# Design review: a minibinder against a bacterial peptidoglycan DD-metalloendopeptidase

A lone histidine lay in a loop at the site examined here, on a bacterial protein of the peptidoglycan DD-metalloendopeptidase family. The rest of the site combined largely polar strands with loops bearing threonine, glycine, arginine and a few aromatic residues.

Target sequence: MPFACGQTWEGQTRTNHSPQNSVDLNRADDLGDTVVASAAGRVTTVTNLGSTSYGRYVVIDHGSGWTTLYAHLNSWSVSVGQQVAQGQAIGTVGSTGGSTGPHLHFEERLNGSAQRIVWNGAQILYFGTRSYTSANRCGSGTVTGVVDTNGANLNVRAGPGTSYAIVGSRADGATVTIQCQTYGETITGTRGTSRIWNRIGSGQFIPDAYTYTGSDGLVAPLCP

Starting minibinder, 64 residues: MKYEDYSDEERKKAFDEALEIIGKALGVENPEDYEVSNILYEKGYSIEEFKKLQEEKVKEIASK

All structures and outcomes below were computed from predictions of the interface, and none was measured. Each variant was made from the best design up to that point, called the baseline, and compared with it.

## The first helix

With Arg11 to Glu in its first helix, the binder was predicted to bind worse. Neither it nor the starting design could be placed reliably on the target, so no contact explained the cost of reversing this charge. The starting design remained the baseline.

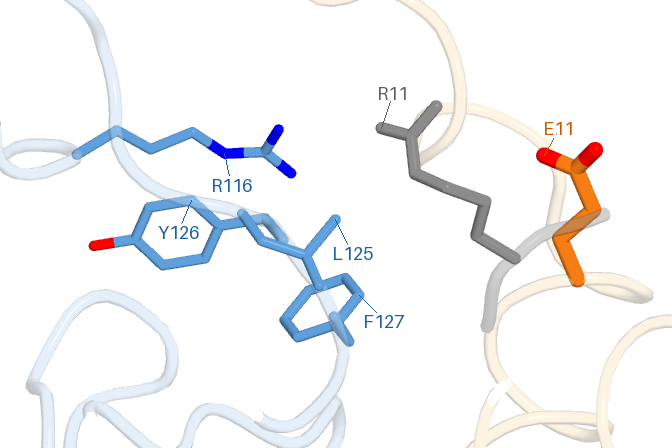
Binder Arg11 to Glu, with the old side chain in gray, the new one in orange, and target Arg116, Leu125, Tyr126 and Phe127 in blue. In every panel, a dashed line is a polar contact in that particular model; the text counts only contacts that most of the models share.

Asp8 to Asn, in the same helix, was predicted to disfavor complex formation and was dropped. It removed a negative charge with little change in size, but both poses were too uncertain to say why that mattered.

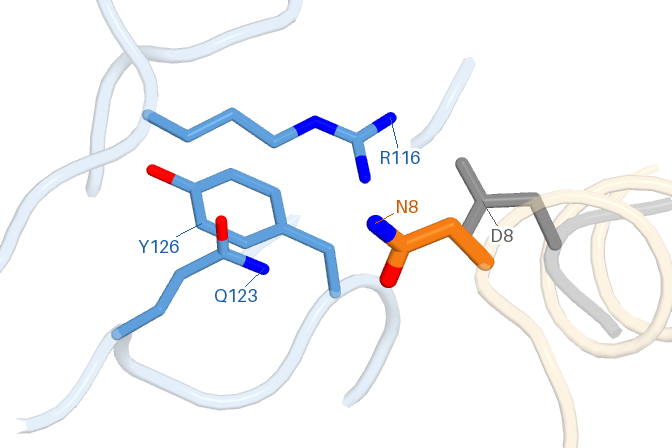
Binder Asp8 to Asn, with target Arg116, Gln123 and Tyr126.

## The second and third helices

Asp33 to Ser, in the binder's second helix, seemed to enhance predicted affinity greatly. The binder now took a well-defined pose, in which Ser33 hydrogen-bonded to the target's Gln12 and rested against its Arg14. A small, neutral hydroxyl may have been easier to bury there than a carboxylate, though there was no dependable earlier pose for comparison. This variant became the baseline.

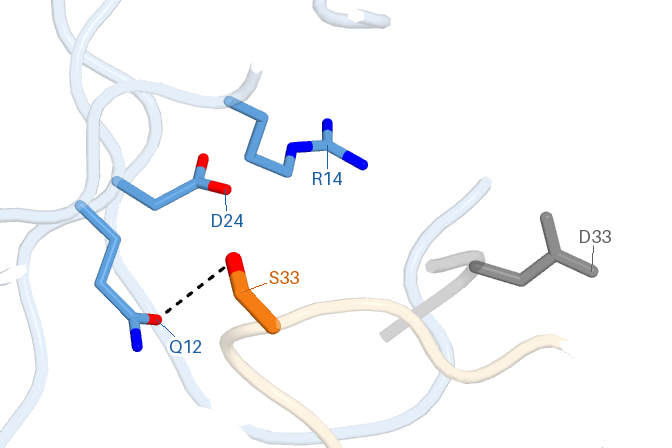
Binder Asp33 to Ser, with the old binder laid onto the new pose beside target Gln12, Arg14 and Asp24.

Against that baseline, Phe50 to Trp in the third helix was computed to be better, and it was kept. Phenylalanine had only grazed the target's Gln12 and Thr129, whereas the larger indole lay against both, probably filling a gap. Binder Glu4 also gained contact with target Leu125, and binder Phe15 with target Thr15. Some contacts were given up, including the hydrogen bond from binder Lys51 to target Ser131.

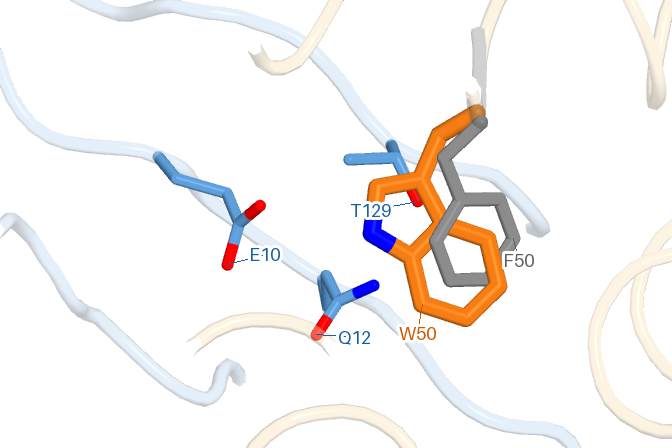
Binder Phe50 to Trp, with target Glu10, Gln12 and Thr129.

## The N-terminal loop and the first two helices

The variant combining Glu4 to Ile with Glu35 to Asp fell far below the baseline in predicted binding and was discarded. In the binder's N-terminal loop, Glu4 had formed a salt bridge with target Arg130 and touched target Leu125, while isoleucine found no lasting partner. Binder residue 35 only brushed target Thr100 in either form. The pose shifted, and binder Tyr3 and Arg11 lost their hydrogen bonds to the target backbone at Phe127 and Tyr126, respectively. This variant alone could not divide the cost between its substitutions.

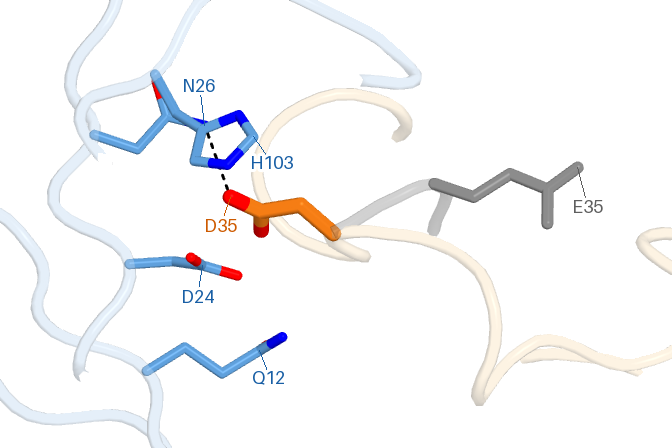
Binder Glu35 to Asp, with the old binder laid onto the new pose beside target Gln12, Asp24, Asn26 and His103.

Given Glu20 to Lys and Ser37 to Met together, the binder was expected to bind better, and both were carried forward. Residue 20, in the first helix, had no persistent target contact before or after. In the second helix, Ser37 had hydrogen-bonded to target Glu10 and Gln12, whereas methionine lay along both and reached target Asn26.

The binder's Ser33 backbone gained a hydrogen bond to target Gln12, and its Tyr34 met target Asp24. Binder Tyr41 traded a hydrogen bond with target Glu10 for packing against target Asn26. A long, flexible side chain may have fitted these strands more closely, but its effect was not separated from the charge reversal at position 20.

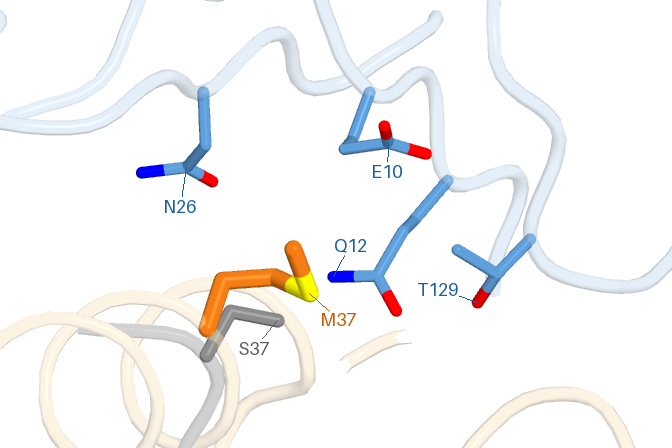
Binder Ser37 to Met, with target Glu10, Gln12, Asn26 and Thr129.

Arg11 to Tyr was predicted to disfavor complex formation strongly and was not kept. The binder's arginine had lain against target Tyr126 and hydrogen-bonded to its backbone, but with tyrosine no reliable pose emerged. Since glutamate had also fared worse here, the position appeared to suit arginine's long, positively charged hydrogen-bond donor.

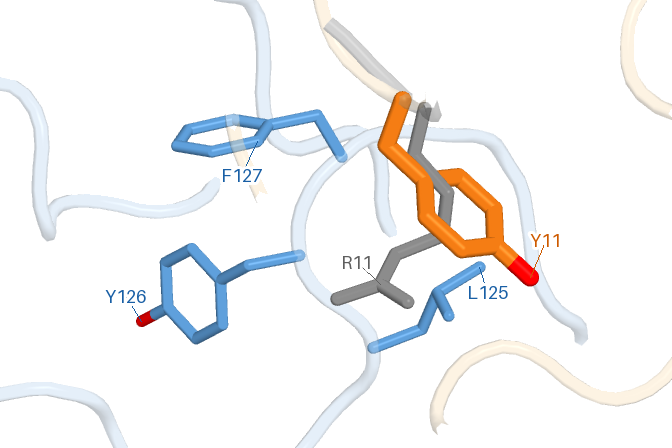
Binder Arg11 to Tyr, laid onto the earlier design's pose beside target Leu125, Tyr126 and Phe127.

Glu35 to Asp, now made alone, seemed to diminish predicted affinity sharply, so glutamate stayed. In this baseline, binder Glu35 had touched and hydrogen-bonded to target Thr100. Aspartate bonded to target Asn26 and His103, and through its backbone to Thr100, but it also came close to the negative charge of target Asp24. Binder Glu32 lost its salt bridge with target Arg14, and binder Ser33 lost its hold on target Gln12. Repulsion and these losses probably outweighed the new hydrogen bonds.

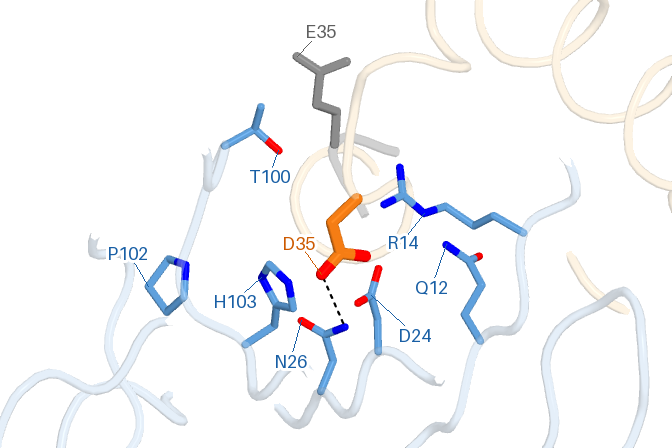
Binder Glu35 to Asp, with the old binder laid onto the new pose beside target Asp24, Asn26, Thr100 and His103.

Glu4 to His came out far worse than the baseline in the predictions and was set aside. Histidine, usually neutral, could not be expected to replace the binder's salt bridge to target Arg130, and the pose became uncertain. As with the earlier isoleucine variant, a large loss accompanied removal of the acid.

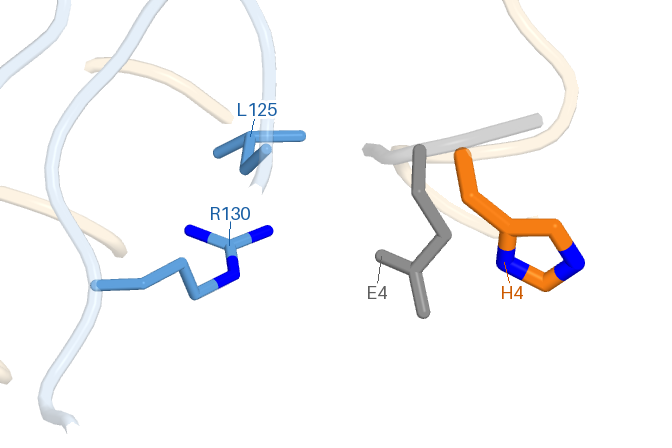
Binder Glu4 to His, laid onto the earlier design's pose beside target Leu125 and Arg130.

## Around the target's Asp24 and Glu10

The Tyr34 to Thr variant roughly matched the baseline in modelled binding. The tyrosine, in the binder's second helix, had covered target Asp24, Thr100, Gly101 and His103 and hydrogen-bonded to Thr100. Threonine kept the His103 contact and bonded to Asp24, while binder Glu32 took over from Glu35 in bonding to target Thr100. These polar contacts may have compensated for the missing ring. The baseline retained tyrosine.

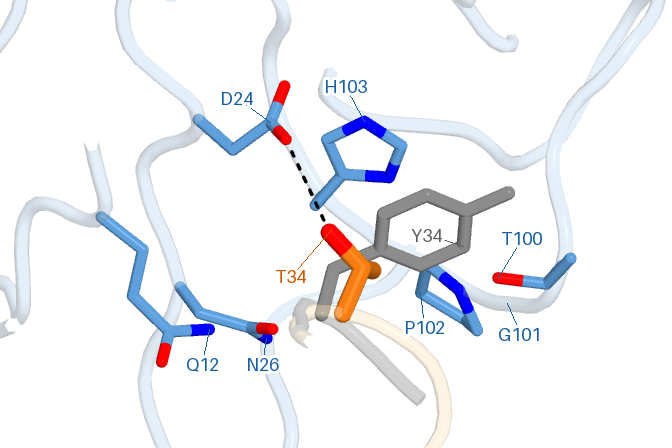
Binder Tyr34 to Thr, with target Asp24, Thr100, Gly101 and His103.

With Ile47 to Asp in its third helix, the binder was predicted to bind far worse, and isoleucine was retained. It had rested against target Glu10, where aspartate now set one carboxylate beside another. Repulsion was the likeliest explanation, although binder Tyr34 also lost contact with target Asp24.

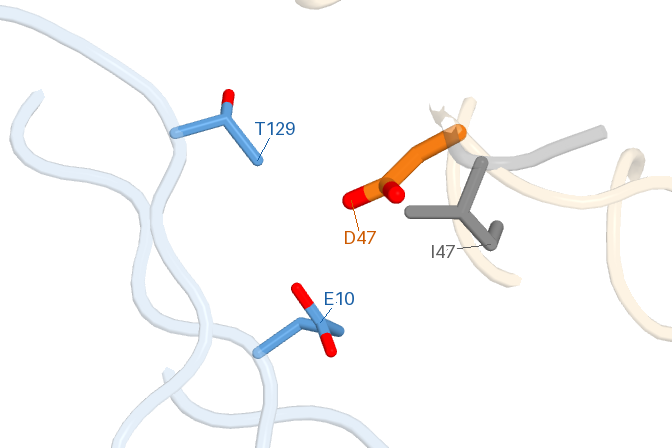
Binder Ile47 to Asp, with target Glu10 and Thr129.

## Along the target's Leu125 to Ser131

Glu4 to Asp was predicted to leave complex formation essentially unaffected, and the baseline stood. The shorter acid preserved the salt bridge with target Arg130, and binder Phe15 gained contact with target Gln12. Read alongside the histidine and isoleucine variants, this suggested that charge mattered more than length at position 4.

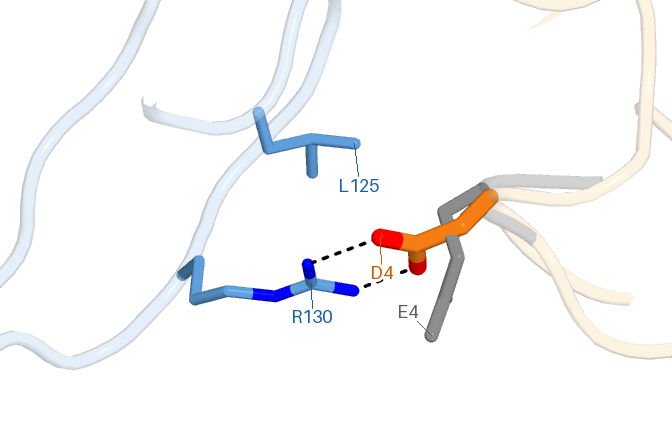
Binder Glu4 to Asp, with target Leu125 and Arg130.

Tyr3 to Asn appeared to reduce computed affinity greatly and was rejected. From the binder's N-terminal loop, the tyrosine had spanned target Leu125, Gly128 and Arg130 and hydrogen-bonded to the backbone of target Phe127. Asparagine touched only Leu125. The binder shifted, losing the salt bridge from its Glu4 and the hydrogen bond from its Arg11, which suggested that the ring had helped hold these partners in place.

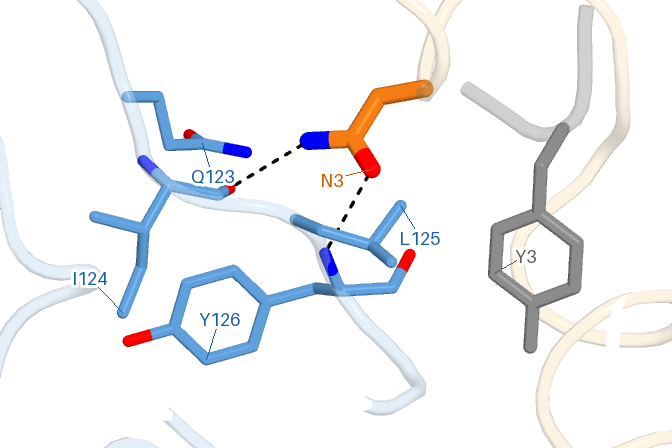
Binder Tyr3 to Asn, with the old binder laid onto the new pose beside target Gln123, Ile124, Leu125 and Tyr126.

Arg11 to Lys with Trp50 to Tyr was computed to be far worse than the baseline, and neither was adopted. Binder Arg11 had engaged target Tyr126, while binder Trp50 had hydrogen-bonded to target Gln12 and Thr129 and leaned on the latter. The variant could not be placed with confidence. Although charge and aromatic character were conserved, the shape of the guanidinium, the indole or both may have mattered.

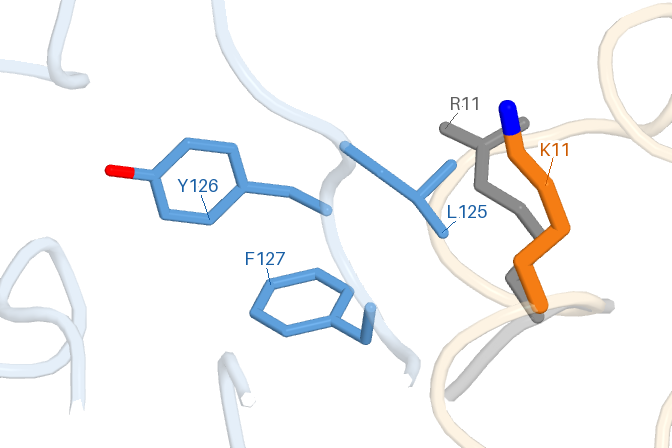
Binder Arg11 to Lys, laid onto the earlier design's pose beside target Leu125, Tyr126 and Phe127.

The variant carrying Tyr3 to Phe and Lys51 to Arg underperformed the baseline in predicted binding and was dropped. Lacking the hydroxyl, binder Phe3 lost the bond to the target's Phe127 backbone and touched only target Leu125. In the third helix, Arg51 kept lysine's salt bridge to target Glu10 and its contacts with target Thr129 and Ser131, but brought its positive charge near target Arg130. Either the lost contacts or repulsion could have accounted for the decline.

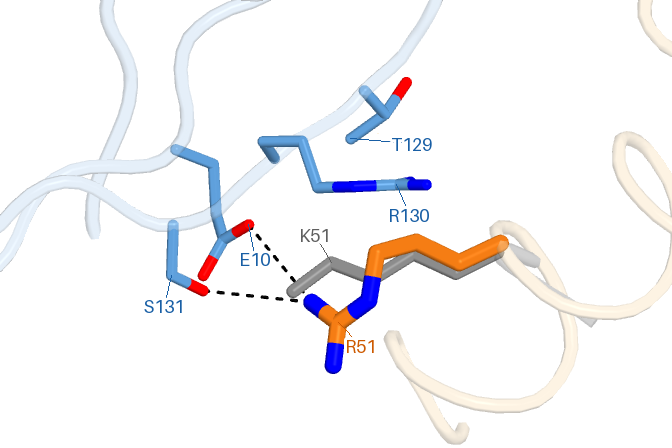
Binder Lys51 to Arg, with target Glu10, Thr129, Arg130 and Ser131.

## Around the target's Asn26

Given Tyr41 to Phe, the binder was expected to bind about as well as before. The ring, in the second helix, still lay on target Asn26, Arg27 and Ala28 and now also touched target Glu10. The hydroxyl therefore seemed dispensable in this baseline, but with no gain the substitution was not carried forward.

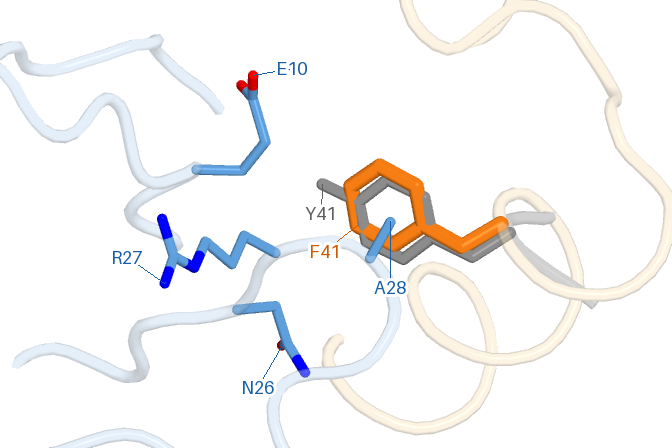
Binder Tyr41 to Phe, with target Glu10, Asn26, Arg27 and Ala28.

Asn38 to Leu strongly disfavored complex formation in the predictions and was discarded. The binder's asparagine had hydrogen-bonded to target Asn26 and the backbone of target Pro102, linking a strand to a loop. Leucine offered similar size without a polar group, which plausibly explained why no dependable pose remained.

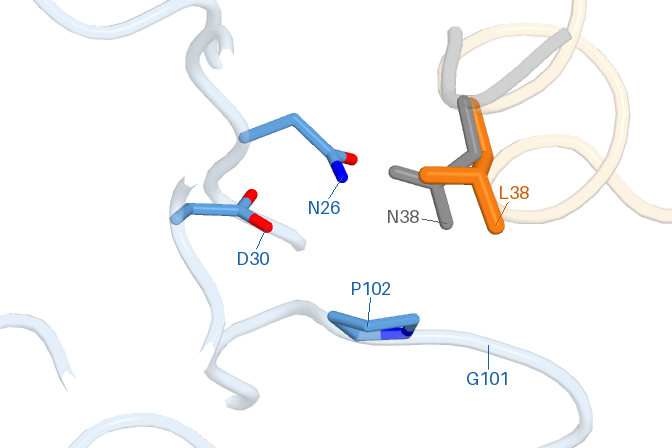
Binder Asn38 to Leu, laid onto the earlier design's pose beside target Asn26, Asp30, Gly101 and Pro102.

## The whole interface

The best design carried Glu20 to Lys, Asp33 to Ser, Ser37 to Met and Phe50 to Trp. It had a confidently modelled interface and was predicted to bind far better than the starting design.

Final sequence: MKYEDYSDEERKKAFDEALKIIGKALGVENPESYEVMNILYEKGYSIEEWKKLQEEKVKEIASK

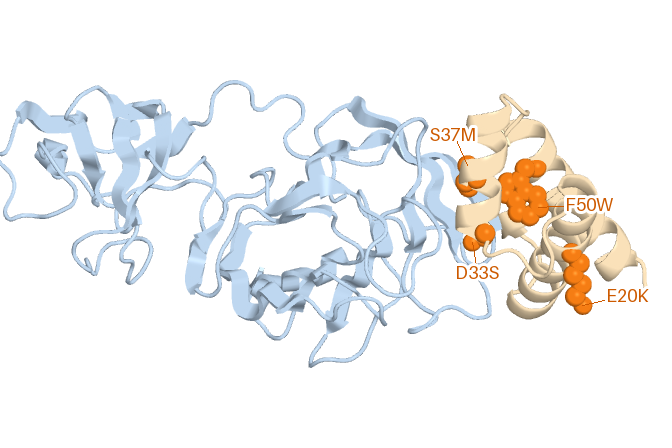
The final complex, with the target in pale blue, the binder in pale orange and the side chains that differ from the start as orange spheres.

Along the target's Leu125 to Ser131, the predictions favored a binder with tyrosine at position 3, an acid of either length at 4, arginine at 11 and tryptophan at 50. Across the target's strands and its Thr100 to His103 loop, they favored a small, neutral serine at binder position 33, glutamate over aspartate at 35, a hydrogen-bonding amide at 38 and nonpolar isoleucine at 47. Binder Met37 was favored together with Lys20 and was never tested alone. There was more latitude at 34, which took tyrosine or threonine, and at 41, which took tyrosine or phenylalanine.

The predictions argued against placing acids close to the target's Glu10 or Asp24, removing the binder's negative charge at 4 or, on evidence from uncertain poses, at 8, and replacing the side chains at 3, 11 and 38 that reached the target's backbone. Chemical similarity was a poor guide by itself, since shortening glutamate to aspartate left predicted binding intact at position 4 but weakened it greatly at position 35.